# Reading the interface between a minibinder and a DUF302 protein

On the target, a DUF302 domain-containing protein, the binder covers a patch formed by two helical stretches. Prolines, leucines and an isoleucine give it a nonpolar floor, bordered by glutamines and charged side chains. The binder, 66 residues long, lays two helices across it.

Target sequence: MYNYKKPVTLSYADAVTKVKDELKKEGFGVLTEIDVRQTLKTKLDVDFDDYIILGACNPPLAYQALTAERDIGVLLPCNVVVYVQGGKTFISAVLPTVQLGKVGNPKLLPIAEQVESKLKKVVDAAAR

Starting binder: GNLSEEEREEIRRTIAFYEEFRANLMQLLKDEEAKPGPDEDWIEALQIVIAETQARINELYAQLAQ

Predicted complex (target, then binder):
Amino acid sequence: MYNYKKPVTLSYADAVTKVKDELKKEGFGVLTEIDVRQTLKTKLDVDFDDYIILGACNPPLAYQALTAERDIGVLLPCNVVVYVQGGKTFISAVLPTVQLGKVGNPKLLPIAEQVESKLKKVVDAAAR
Amino acid sequence: GNLSEEEREEIRRTIAFYEEFRANLMQLLKDEEAKPGPDEDWIEALQIVIAETQARINELYAQLAQ
């Protein structure tokens, strides 16, 4: 399974704020944001539920990943999404041990495990 | 403990990757500290990850001791 997902009791807006705060505590900056609902309305004039993609980067871990595997940037940054479905808000983060494990470079192992541990902490904290 | 020799060898390989990773971070820290205008935020970020890496290495060694 490529993701770690939990439902949350927070509103969508509060969950987005909470995820950003928890990411910062774990040393991540949010480098990219894609507001999917707004993008689909703007580009296609279609209605979609609230959905945001946050591209999170922990600089020492990202630096080591790019040093170990220069093409790894096609799989970066690490995404965390917040979305609404069926009236419920969810937070879902990528599992780097699954995604980066496909690369077959064992030097990525400490990086993937540490990023994954941190992202699970973010999801868990935001879900409580 | 209950670990097979194969499982123990896998833990030893994992430790080796973490130790190499820690050594690389330590070199980055040394290089930054040697600069005339070191980036304090970068130094702090490196120190945090180095400490966390050492903690993981210690956990892995504890698994071998069981």

All structures and binding changes here are computed by a structure prediction model, not measured. Each candidate is made from the best design so far, the incumbent, and compared with it. Mutations are always in the binder.

## The nonpolar floor and its charged rim

The first candidate combines F21M and V49T. The predicted effect on target engagement is a large improvement over the starting design. On binder helix 1, M21 touches the same target residues as the phenylalanine: L61, Q64, P110 and I111. On helix 2, T49 keeps valine's contacts with target P60 and L61, while binder W42 loses target Y63. These contacts do not explain the gain, though flexible methionine may fit the floor more comfortably than a rigid ring. Both mutations enter the incumbent.

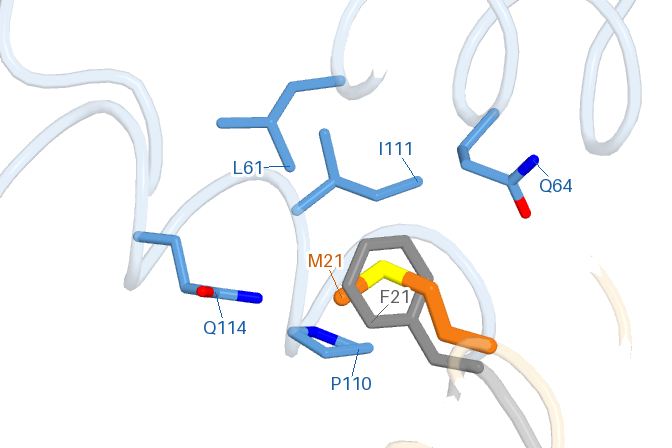
F21M among target L61, Q64, P110 and I111, with the old side chain gray, the new one orange and target residues blue. Dashes in these pictures mark polar contacts in a single prediction; some don't hold up in repeat predictions, and the text doesn't count them.

Next come M21R and E52T. By the model's reckoning, this variant is a much weaker binder, with no reliable placement on the target. Arginine would bring a charge onto the nonpolar floor, and threonine cannot replace the salt bridge from binder E52 to target K118. Either could be responsible.

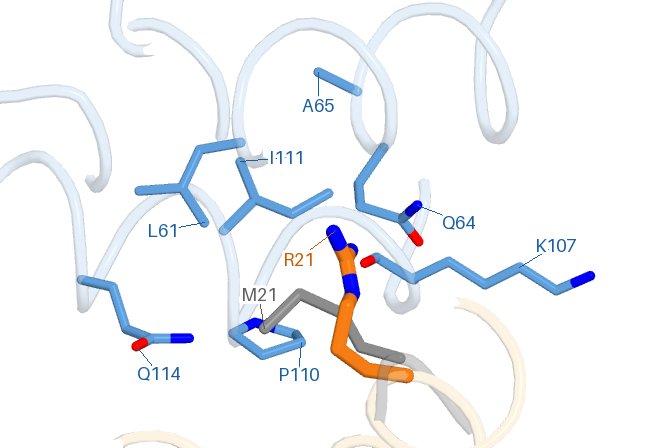
M21R laid onto the earlier design's pose, near target L61, Q64, P110 and I111.

After E20M, the binder is expected to lose affinity. Methionine still lies against target K107, as the glutamate does, but the salt bridge is gone. The opposite charge therefore seems to contribute something that packing alone cannot.

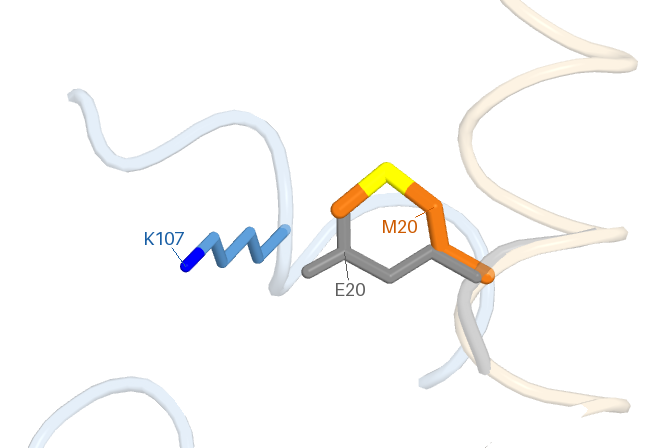
E20M beside target K107.

In the R56L variant, the modelled interaction is greatly weakened. R56, on helix 2, only grazes target E113, whereas leucine rests on target P110 and the binder shifts. Binder F17 moves from target P106 and P110 to T67 and A68, and binder Y18 loses its hydrogen bond to target E113. A new nonpolar contact may be favoring a poorer overall arrangement.

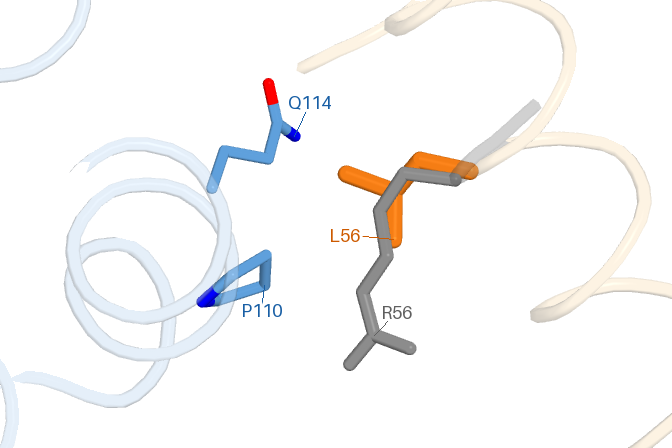
R56L near target P110 and Q114, with the old binder laid onto the new pose.

## The two ends of the patch

For L25G with W42R, predicted binding heads sharply downward, and the model cannot settle on a pose. In the incumbent, L25 leans on target Q64 and W42 covers target P59 and P60. Glycine removes a side chain and tends to destabilize helices, while arginine is a poor substitute for a flat ring against prolines.

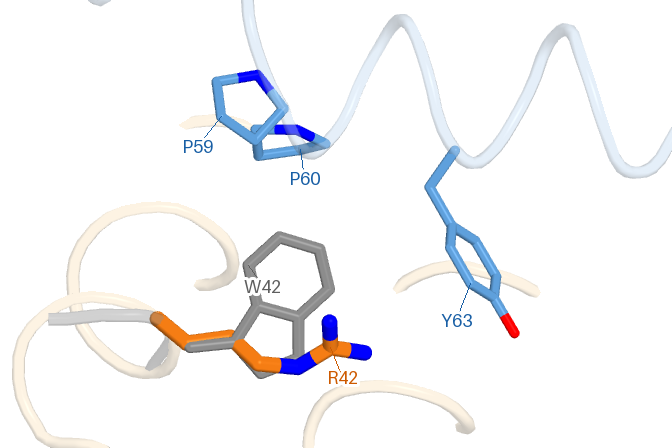
W42R laid onto the earlier design's pose, beside target P59, P60 and Y63.

With Y18P and R56Q, the binder's computed hold is about unchanged. Proline keeps the contact with target P110 but gives up tyrosine's contacts with E113 and Q114. Q56 now hydrogen bonds to both of those target residues and to the P110 backbone, so one helix may be compensating for the other. Neither mutation is carried forward.

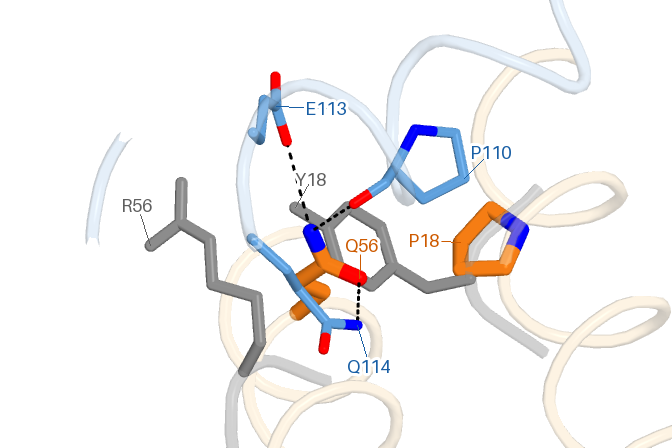
R56Q and Y18P with target P110, E113 and Q114.

The predicted effect of E52F is greatly reduced engagement, with no dependable pose. This single mutation replaces the acidic partner of target K118 with a bulky, uncharged ring. Losing the salt bridge is the likely cost, although crowding could add to it.

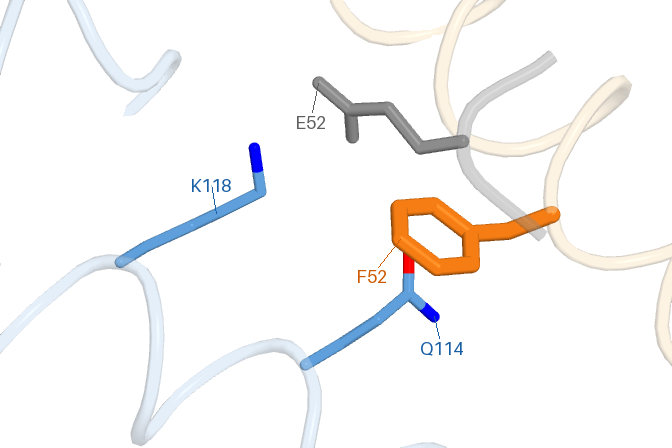
E52F near target Q114 and K118.

The model rates the variant carrying F17Q and L28Q a far weaker binder and cannot place it with confidence. F17 ordinarily covers target P106, K107 and P110, and L28 meets target Y63. Polar amides probably suit these largely hydrocarbon contacts poorly, but the two effects cannot be separated.

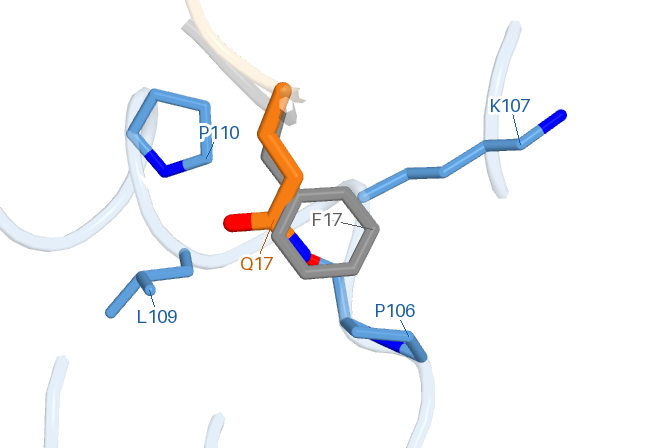
F17Q laid onto the earlier design's pose, near target P106, K107, L109 and P110.

After Y18F and E20H, a loss in affinity is predicted. Without the hydroxyl, F18 cannot hydrogen bond to target E113 and sits on P110 and I111. H20 has no lasting contact in place of the salt bridge to target K107. Binder F17 again slides toward target T67 and A68, suggesting that these polar links help keep helix 1 in position.

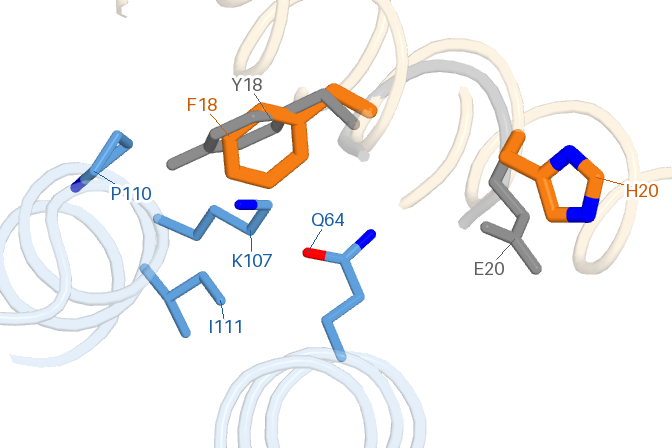
Y18F and E20H near target Q64, K107, P110 and I111, with the old binder laid onto the new pose.

## Around target P60 and Y63

In the variant with A45V and E52K, the modelled interaction is severely weakened and the pose is uncertain. Valine adds bulk where the small A45 meets target P60. Lysine sets a positive charge opposite target K118, and repulsion there could be enough to explain the result.

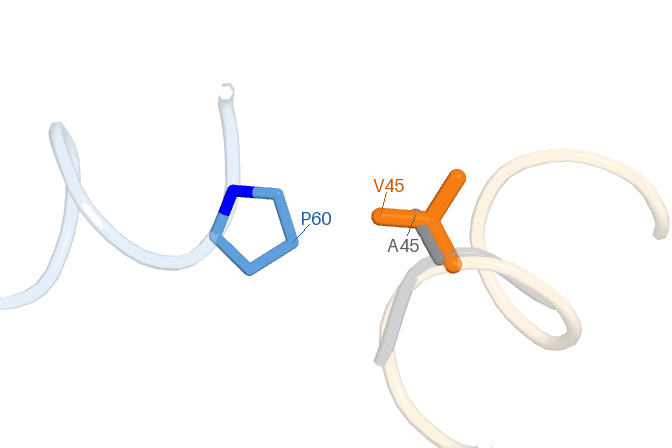
A45V laid onto the earlier design's pose, beside target P60.

With L25V and A45L, the predicted direction is steeply downward. V25 still touches target Q64 and L45 still touches target P60, but binder T49 loses target L61. The larger leucine may prop helix 2 away from the surface, though valine's shorter reach and lower helix propensity could also matter.

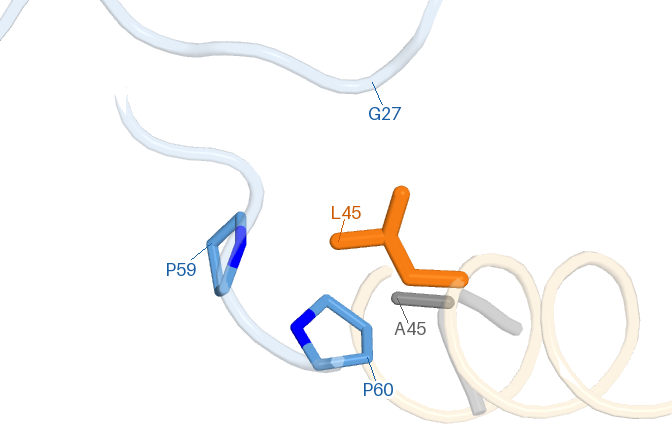
A45L with target G27, P59 and P60.

L28A together with T53A leaves the computed hold much weaker, and no trustworthy pose emerges. The mutations trim away the side chains that pack against target Y63 and hydrogen bond to target Q114, respectively. Alanine suits a helix, but is probably too short to reach across at one or both sites.

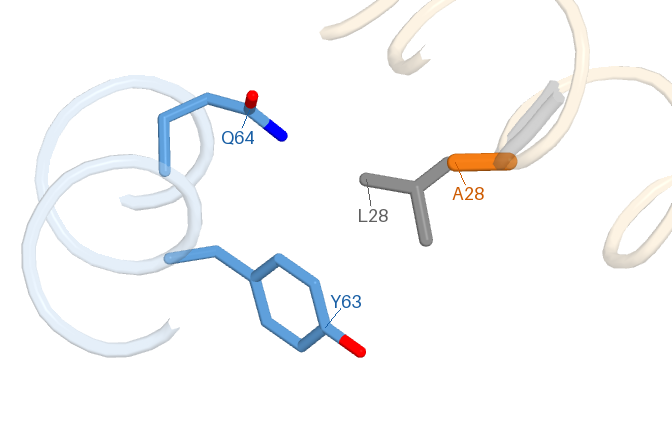
L28A laid onto the earlier design's pose, near target Y63 and Q64.

## Along binder helix 1

The predicted effect of F17L is improved engagement. Leucine keeps target P106 and P110 and, in this structure, trades K107 for L109. The site evidently does not need an aromatic ring, and a smaller aliphatic side chain may nestle better by the prolines. F17L joins the incumbent.

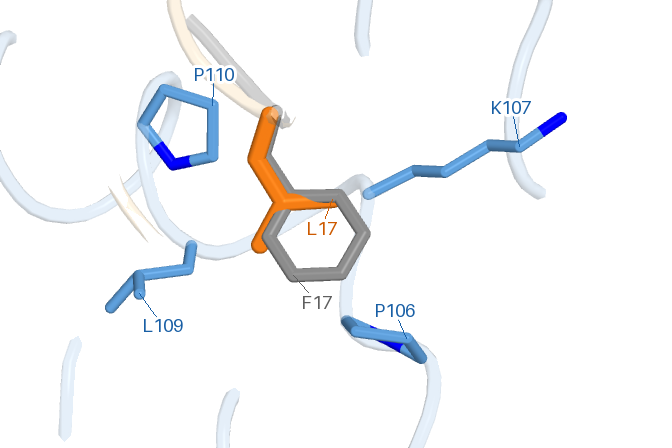
F17L among target P106, K107, L109 and P110.

By the model's estimate, M21I with E52R makes a far weaker binder, one it cannot dock convincingly. Isoleucine branches near the backbone and may fit less well than methionine against target Q64, P110 and I111. Arginine also reverses the charge facing target K118, so isoleucine's own effect remains unknown.

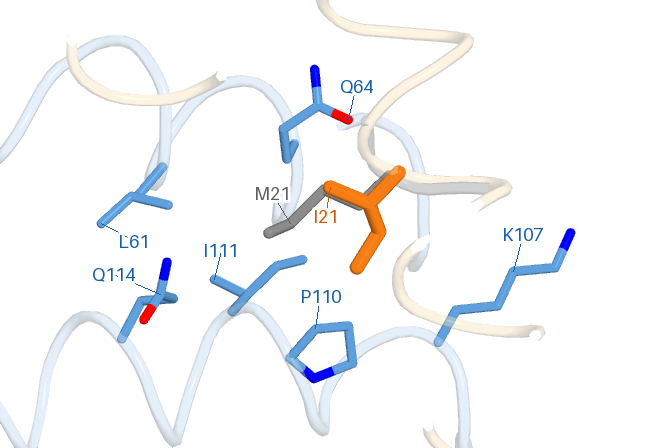
M21I laid onto the earlier design's pose, near target L61, Q64, P110 and I111.

After N24Q, affinity is expected to stay level with the incumbent's. Both amides merely brush target Q64, so the extra length buys no new interaction. Binder E20 stops packing against target K107, with no evident cost. The incumbent keeps N24.

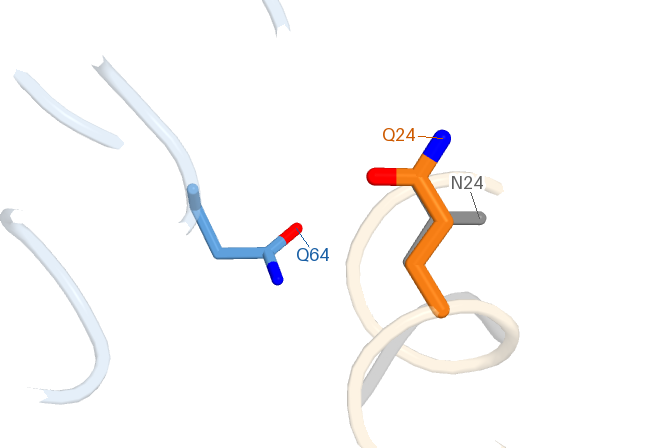
N24Q beside target Q64.

In the variant with L17E and Y18L, the predicted interaction is greatly weakened, and the binder's position is unresolved. Glutamate puts a charge where L17 covers target P106, L109 and P110. Leucine cannot make tyrosine's hydrogen bond to target E113, and this time no Q56 is present to substitute.

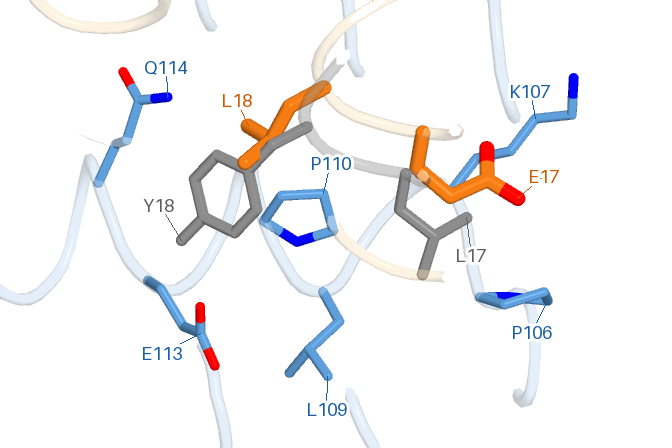
L17E and Y18L with target P106, L109, P110, E113 and Q114.

For T14L with N24S, predicted binding moves upward. Leucine packs against target L109, which threonine only skims, and serine forms a hydrogen bond to target Q64. Binder Y18 gains a hydrogen bond to target Q114 and binder R56 a salt bridge to target E113, while E20 loses its packing on target K107. Either mutation may drive the gain, and both are kept.

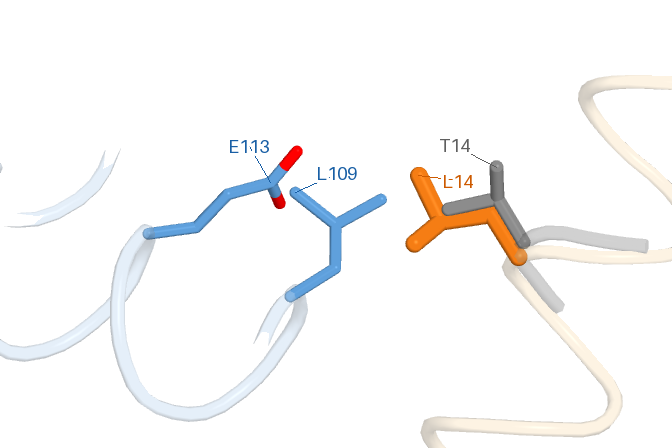
T14L near target L109 and E113.

## The whole interface

The best design overall carries T14L, F17L, F21M, N24S and V49T. Its interface is modelled with confidence, and it is predicted to bind far better than the starting design.

Final binder: GNLSEEEREEIRRLIALYEEMRASLMQLLKDEEAKPGPDEDWIEALQITIAETQARINELYAQLAQ

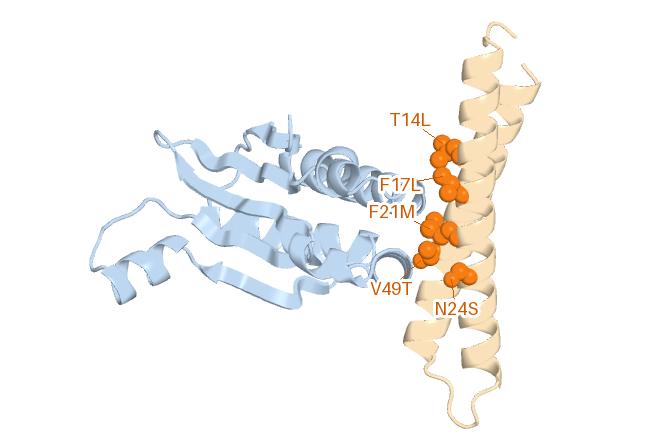
The final complex, with the target pale blue, the binder pale orange and side chains that differ from the start shown as orange spheres.

The predictions favor nonpolar side chains of moderate size along helix 1: L14 on target L109, L17 on target P106 and P110, and M21 over target L61 and I111. Toward the other end, they favor keeping binder L25 on target Q64, L28 on target Y63, and W42, a small A45 and T49 around target P60. Of these choices, only L17 is tested alone.

At the rim, they favor acids opposite the target's lysines, with E20 facing K107 and E52 facing K118. Every candidate that replaces E52 is predicted to bind far worse. Target E113 and Q114 appear to want polar partners, supplied by binder Y18 and R56, and target Q64 accepts a hydrogen bond from binder S24.

The predictions argue against removing either acid or putting leucine at binder position 56. More tentatively, since the evidence comes from paired mutations, they discourage charges at 17, 21 and 42, extra bulk at 45, and shortened side chains at 25, 28 and 53.